The nanobody covered a mostly polar face of its target, built from helices, the loops beside them and the edge of a strand. Lysines gave one part of this face a positive charge, while acidic residues lay nearer its edges. Between them were glutamines, a serine and an isoleucine, offering both hydrogen bonds and a little greasy surface. The target was an HTH LytTR-type domain-containing protein from Lactococcus; LytTR domains typically bind DNA. Everything here, structures and outcomes alike, was computed, not measured.

Target sequence: MEINIMINEKQEERVDIVIHKMTPEIQKIISQLQKFDYKLVGMLQEKRYPIVLDEIISIYASNKKVYCLIENGREFFVGQTIKNLSEDLPNNFVQISNGEIINGEKISHFELTYGGKIKIWFKGGRFSISSRSYYKVIKEYLGL

Starting nanobody sequence: EVQLVESGGGLVQAGGSLRLSCVASGQINGLKYMAWYRQPPGNERDWVATINGRTTLYADSVKGRFTVSRDNAKNTLYLQMNSLEPEDTATYYCWDEQYDIWGQGTLVTVSS

Predicted structure:
Amino acid sequence: MEINIMINEKQEERVDIVIHKMTPEIQKIISQLQKFDYKLVGMLQEKRYPIVLDEIISIYASNKKVYCLIENGREFFVGQTIKNLSEDLPNNFVQISNGEIINGEKISHFELTYGGKIKIWFKGGRFSISSRSYYKVIKEYLGL
Amino acid sequence: EVQLVESGGGLVQAGGSLRLSCVASGQINGLKYMAWYRQPPGNERDWVATINGRTTLYADSVKGRFTVSRDNAKNTLYLQMNSLEPEDTATYYCWDEQYDIWGQGTLVTVSS
Repeated sequence: MEINIMINEKQEERVDIVIHKMTPEIQKIISQLQKFDYKLVGMLQEKRYPIVLDEIISIYASNKKVYCLIENGREFFVGQTIKNLSEDLPNNFVQISNGEIINGEKISHFELTYGGKIKIWFKGGRFSISSRSYYKVIKEYLGL
Repeated sequence: EVQLVESGGGLVQAGGSLRLSCVASGQINGLKYMAWYRQPPGNERDWVATINGRTTLYADSVKGRFTVSRDNAKNTLYLQMNSLEPEDTATYYCWDEQYDIWGQGTLVTVSS
């Protein structure tokens, strides 16, 4: 497959894919490109910030608002619901309770606790606890 | 283990409609990046439609006639097929990108 790159500041950014047929392999490439185009904006101290998905540790509901925690410890208010975010975010983001989505790529390790919940540790020493109703979802994500 | 099961296929007259369902078994990380493919008799499996997050994509041969959608509360992917033509006759498969798995397929036959 030939790859051509044009750098032109006067042209709208686009990706043209010219193929003989759509395949699962090509669809995986398209999905990665759409991940880069996904925009999440957070609010902190009345200012709006683009949120880098790879920096996210957790997105959670608290007091009927949704917040996004990133690696440096900052938390942003996000104007979307957990339901909508769980549908829109890439597959490395895993819902672990009705009110929390985590970045599965940030998991360090995990352990079972009482009642069939999973304590999930992140790189950097933070943790989250799943609900029982999400136990199977987390197991499937981890390949257990 | 995640499994996909299609249903809703059958025999329909040209110009008719069918709605296909693909139910994901068990507990999954949502139906985020999925697609419909079809295999006409004696031919290769061809792409039909994709749903990636909120984005939908369609093969040229089905644009305007088919609609892909999902209901994550029911772990179900749908394909609404309208204005069916004999050329739409095929076994229809759903595919999940995360697990790289296929359903068993559901046969759609469109008679003239």

Residues are numbered sequentially along each chain, not by an antibody scheme. In the starting model, the binder's Asp100, in CDR3, formed a salt bridge with target Lys28, and its Arg54, in CDR2, formed one with target Asp88. Binder Lys32, in CDR1, hydrogen-bonded to the backbone of target Leu89, Pro90 and Phe93. Binder Trp95 lay against target Pro24, Gln27 and Lys28. This nanobody was the first parent sequence.

### Design 1: Ala35Glu and Asp100Glu

Ala35, in CDR1, made only slight contact with target Gln27, whereas Asp100 held target Lys28 through a salt bridge. The two replacements put a larger, charged side chain at 35 and a longer acid at 100. The design scored far below the parent sequence, which was kept. The model found no reliable placement for it, so no new contacts could be read. One possible reason is the added bulk and charge at 35, but the pair was not separated.

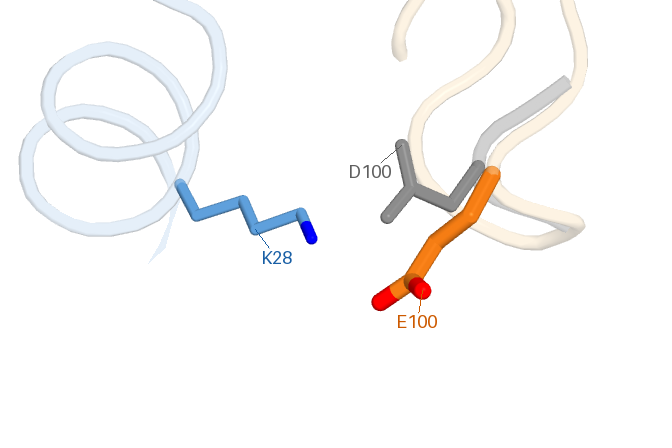
Asp100Glu beside target Lys28, with the old side chain in gray, the new one in orange and the target in blue; the variant is laid onto the earlier pose. These views use one predicted model apiece and draw its polar contacts as dashes; the text counts only contacts that most of the models share.

### Design 2: Asn52Gly and Asp100Gln

Asn52, in CDR2, hydrogen-bonded to target Ser31 and Gln34. Glycine removed its side chain, while Asp100Gln replaced the partner of target Lys28 with a neutral one. Predicted affinity decreased sharply, and the parent sequence stayed. Again no dependable pose emerged. The likely cost was the lost polar side chain, the lost charge, or both.

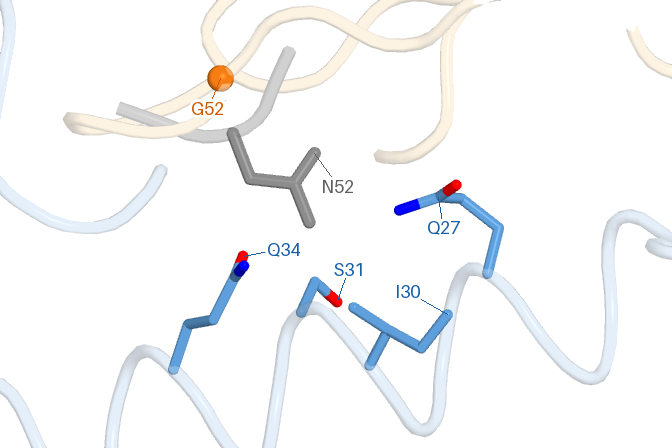
Asn52Gly and the target residues Gln27, Ile30, Ser31 and Gln34.

### Design 3: Tyr33Arg and Leu57Arg

Tyr33, in CDR1, lay against target Ser31; Leu57, at the far end of CDR2, just brushed target Ile30. Both became arginine. The modelled interface deteriorated badly, leaving the parent sequence in place and no trustworthy pose to inspect. Two extra positive charges may have suited a lysine-bearing surface poorly.

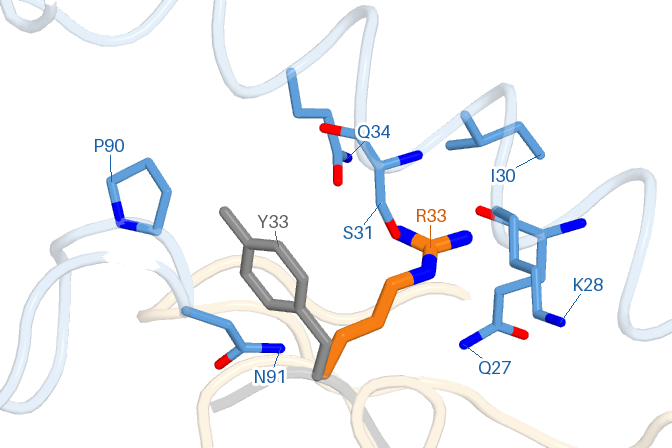
Tyr33Arg laid onto the earlier pose, near target Gln27, Lys28, Ser31, Gln34 and Pro90.

### Design 4: Gly53Gln and Tyr99Phe

Gly53, in CDR2, sat close to target Glu87 and Asp88 with little contact. Tyr99, in CDR3, was similarly marginal beside target Glu140 and Tyr141. The design came out behind in the prediction, and the parent sequence was retained. Gln53 did hydrogen-bond to the backbone of Asp88, and Phe99 packed against Val137 and Glu140. Meanwhile, binder Lys32 lost its hydrogen bond to the Leu89 backbone and its packing on Asn91, which may have outweighed those gains.

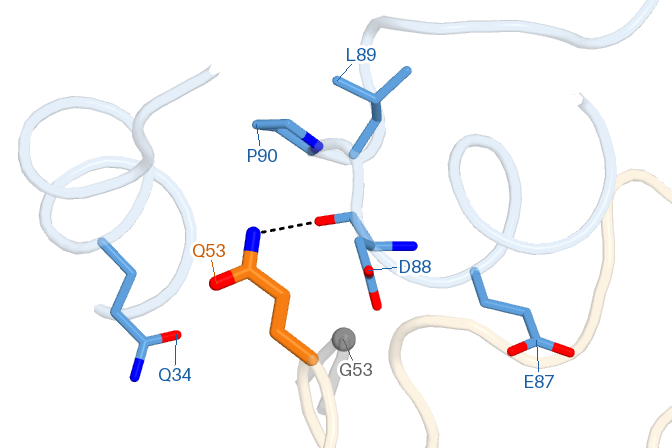
Gly53Gln and the target residues Gln34, Glu87, Asp88, Leu89 and Pro90.

### Design 5: Asn29Trp and Asn52Thr

Asn29, in CDR1, hydrogen-bonded to the backbone of target Asn91 and Phe93 and touched Val94. Asn52 bonded to target Ser31 and Gln34. Predicted binding was essentially unchanged, so neither replacement was carried forward. Trp29 packed on Val94 and Tyr141, while Thr52 kept only the bond to Gln34. Added aromatic contact probably offset the lost hydrogen bonds.

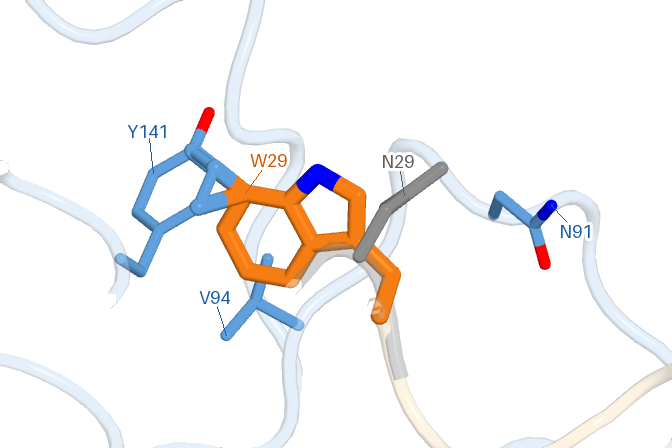
Asn29Trp with target Asn91, Val94 and Tyr141, the old binder laid onto the new pose.

### Design 6: Gln27Asp and Thr55Ser

The binder's Gln27, in CDR1, packed on target Lys136. Thr55, in CDR2, only grazed target Gln34. This design scored below the parent sequence, which was kept. Asp27 now lay against target Glu140, acid beside acid, and Ser55 had no lasting contact. Repulsion between the like charges is a plausible reason, though binder Asn52 also lost its bond to Ser31.

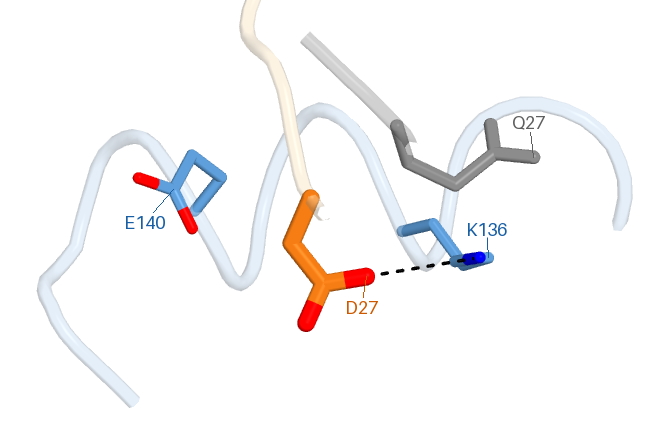
Gln27Asp near target Lys136 and Glu140, the old binder laid onto the new pose.

### Design 7: Tyr33Phe and Arg54Phe

Tyr33 still packed on target Ser31 in the parent sequence, and Arg54 paired with target Asp88. Phenylalanine replaced both. Predicted binding was reduced, and the parent sequence stood. Phe33 touched target Gln27 and Ser31, but Phe54 moved to target Tyr38 and could not replace the salt bridge. Losing that charge pair probably mattered, although the model cannot divide the blame.

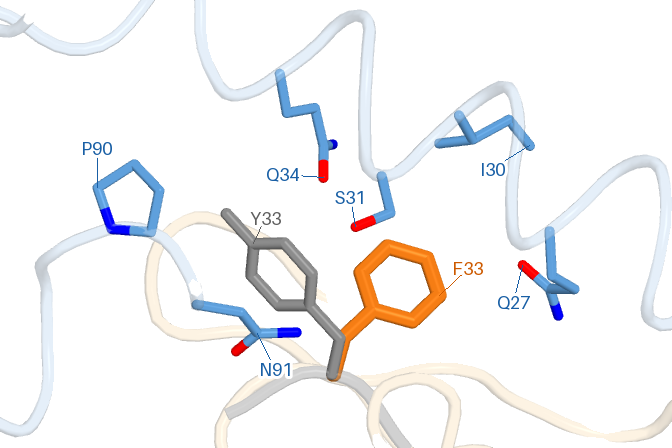
Tyr33Phe and the target residues Gln27, Ile30, Ser31, Gln34 and Pro90.

### Design 8: Lys32Phe and Thr50Pro

The side chain of Lys32 reached the backbone of target Leu89, Pro90 and Phe93. Thr50, in CDR2, hydrogen-bonded to target Gln27. Both gave way to nonpolar residues. Predicted affinity decreased by a wide margin, so the parent sequence was unchanged, and the binder could not be placed with confidence. Neither newcomer has a side chain able to hydrogen-bond, a likely handicap at two polar contacts.

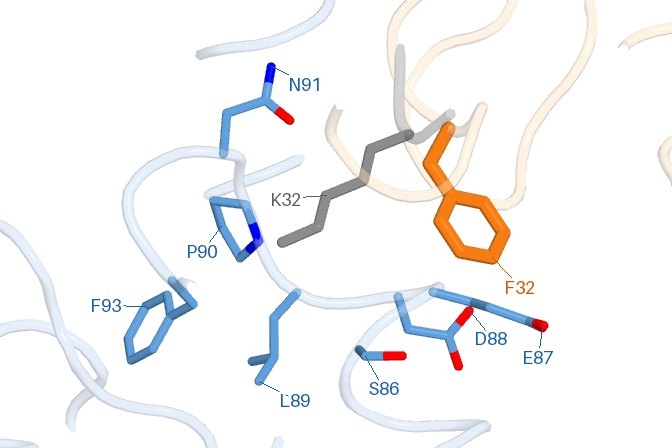
Lys32Phe laid onto the earlier pose, near target Leu89, Pro90, Asn91 and Phe93.

### Design 9: Asn29Thr and Asn52Leu

Asn29 made its bonds to the backbone of target Asn91 and Phe93, and Asn52 its bonds to target Ser31 and Gln34. One replacement was a smaller polar residue, the other a greasy one. The modelled interface improved, and this design became the parent sequence, with both replacements carried forward. Thr29 packed on target Tyr141, and Leu52 on Gln27, Ile30 and Ser31. Leucine's nonpolar contact with Ile30 may have helped, but the two changes arrived together.

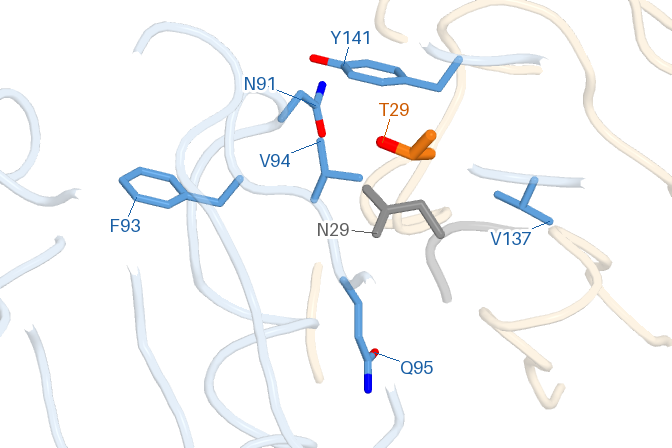
Asn29Thr with target Asn91, Phe93, Val94 and Tyr141.

### Design 10: Leu52Phe and Arg54Lys

In the new parent sequence, Leu52 covered target Gln27, Ile30 and Ser31, while Arg54 paired with Asp88 and also touched Asn84 and Glu87. The design came out far behind in the prediction, and the parent sequence remained. Lys54 kept all of arginine's listed contacts. Phe52 exchanged Ser31 for Gln34, and binder Ile51 lost its backbone hydrogen bond to target Gln27. The bulkier ring may have fitted less well, but these contacts hardly explain so large a drop.

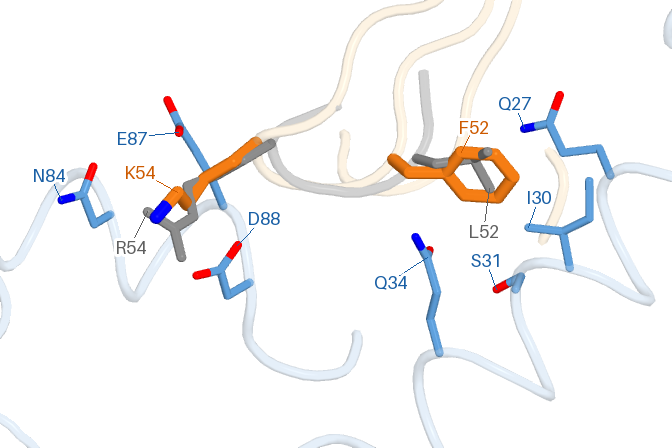
Leu52Phe and Arg54Lys, with target Gln27, Ile30, Ser31, Glu87 and Asp88.

### Design 11: Tyr33Phe and Gly53Ser

Tyr33 now packed on target Ser31 and Lys35, and Gly53 slightly touched Glu87. The design scored below the parent sequence, which was kept. Phe33 retained both contacts, and Ser53 made only slight ones with Gln34 and Asp88. The whole pose shifted, however, and binder Lys32 lost its contacts with target Leu89. Why such modest replacements had this effect is not clear from the contacts.

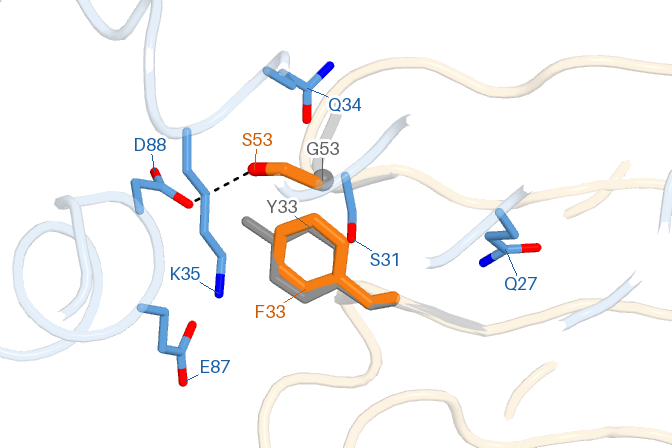
Tyr33Phe and Gly53Ser near target Ser31, Gln34, Lys35 and Asp88, the old binder laid onto the new pose.

### Design 12: Gln27Ile and Leu52Phe

The binder's Gln27 packed on target Tyr141 in this parent sequence, and Leu52 on target Gln27, Ile30 and Ser31. Predicted binding was greatly reduced, and neither replacement was kept. Ile27 lay against target Glu140, while Phe52 again touched Gln34 in place of Ser31. A nonpolar side chain beside an acid is a poor match, which may be part of the reason.

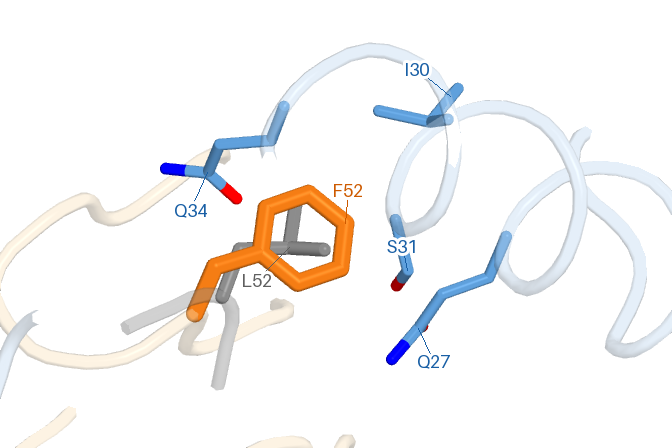
Leu52Phe and the target residues Gln27, Ile30, Ser31 and Gln34.

### Design 13: Tyr33Trp and Leu57Ile

Tyr33 rested on target Ser31 and Lys35, and Leu57 made slight contact with target Met22. Trp33 enlarged the aromatic surface; Ile57 barely altered the side chain's size or polarity. The design came out ahead in the prediction and became the parent sequence, both replacements included. Trp33 kept the old contacts, added Pro90 and Asn91, and hydrogen-bonded to Gln34. Ile57 had no lasting contact. The larger aromatic side chain is the likelier source of the gain, though it was not tested alone.

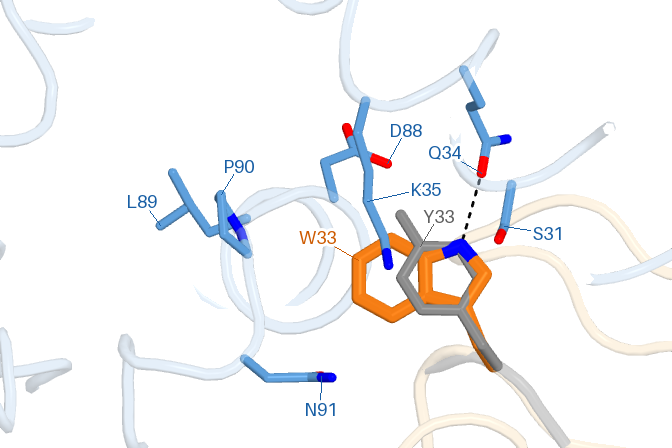
Tyr33Trp and the target residues Ser31, Gln34, Lys35, Pro90 and Asn91.

### Design 14: Ile51Leu and Leu52Pro

Ile51, in CDR2, made a backbone hydrogen bond to target Gln27. Its neighbor Leu52 packed on Gln27, Ile30 and Ser31 and made a backbone bond to Gln34. The modelled interface deteriorated severely, and the parent sequence stayed. Leu51 had no lasting contact, and Pro52 touched only Gln34. Proline's smaller side chain probably gave up useful nonpolar contact, while both backbone bonds also disappeared.

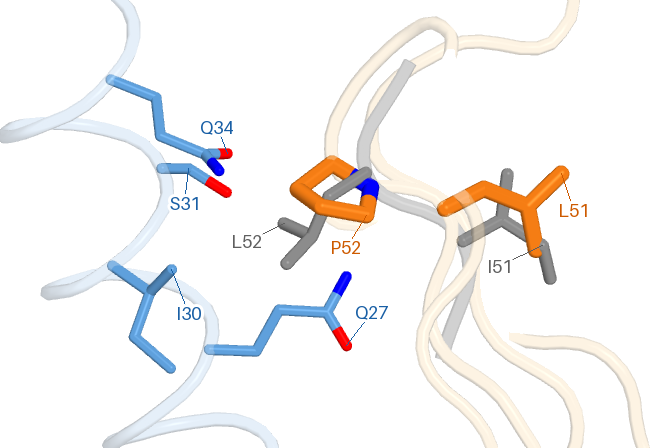
Ile51Leu and Leu52Pro, with target Gln27, Ile30, Ser31 and Gln34.

### Design 15: Thr29Asn and Leu52Phe

Thr29 packed on target Val94 and Tyr141, and Leu52 held its place over Gln27, Ile30 and Ser31. This design scored far below the parent sequence, which was retained. Asn29 made only slight contact with Gln95, and Phe52 reached Gln34 alone. The pose shifted, costing binder Trp33 its hydrogen bond to Gln34. Lost nonpolar contact is one likely factor, shared between the two positions.

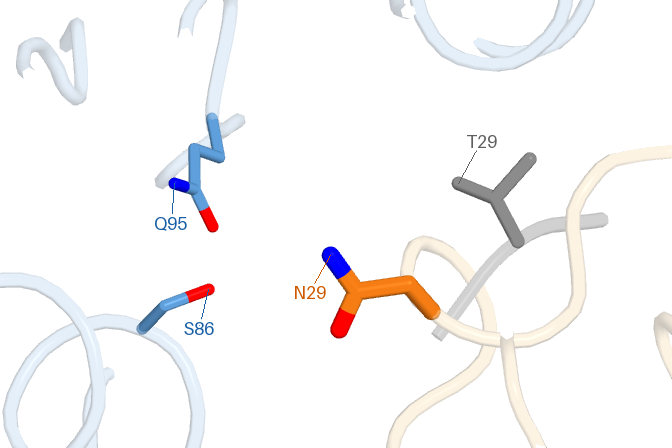
Thr29Asn near target Ser86 and Gln95, the old binder laid onto the new pose.

### Design 16: Gly26Asn and Glu97Asp

Gly26, in CDR1, just touched target Glu140 and Tyr141. Glu97, in CDR3, packed on Lys28, hydrogen-bonded to Ser31 and formed a salt bridge with Lys35. Predicted affinity decreased greatly, and the parent sequence was not replaced. Asp97 kept Lys28 and Ser31 but lost the salt bridge, perhaps because its side chain is shorter. Asn26 made no lasting contact, and its share is unknown.

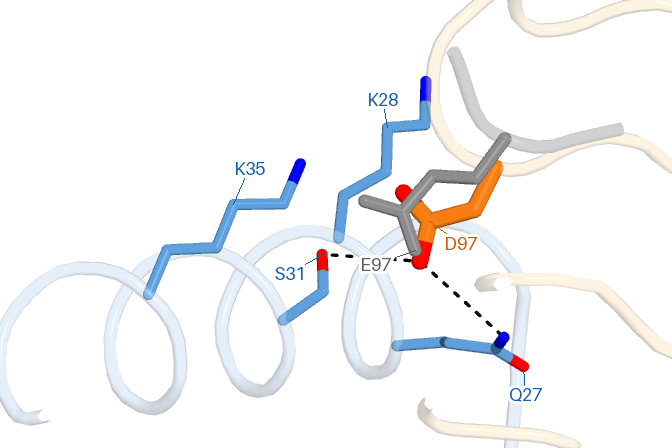
Glu97Asp and the target residues Gln27, Lys28, Ser31 and Lys35.

### The final design and its lessons

Design 13 was the overall best, scoring far above the starting nanobody. It carried Asn29Thr, Tyr33Trp, Asn52Leu and Leu57Ile.

Final nanobody sequence: EVQLVESGGGLVQAGGSLRLSCVASGQITGLKWMAWYRQPPGNERDWVATILGRTTIYADSVKGRFTVSRDNAKNTLYLQMNSLEPEDTATYYCWDEQYDIWGQGTLVTVSS

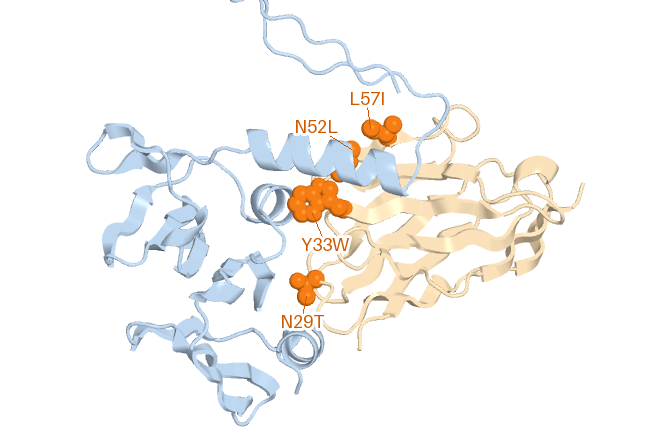
The whole final complex, target in pale blue and binder in pale orange, with the side chains that differ from the start as orange spheres.

The predictions favored a broad aromatic residue at binder position 33, where tryptophan spanned target Ser31, Lys35, Pro90 and Asn91; phenylalanine and arginine fell behind in their pairings. At 52 they favored leucine over target Gln27, Ile30 and Ser31. Phenylalanine there scored far below with three different partners, and glycine and proline also did badly. Threonine suited position 29, though its benefit was never separated from that of Leu52.

Charge needed matching. Acids at 97 and 100 faced target Lys28 and Lys35, and the designs that altered their length or charge all lost heavily, always alongside a second change. Arg54 answered target Asp88, yet lysine kept that salt bridge in a design that failed in the prediction, so charge alone may not suffice. Lys32 was best left to bond with the loop backbone around target Leu89 to Phe93. Near target Glu140, the predictions favored keeping the binder's neutral, polar Gln27 over an acid or a greasy residue.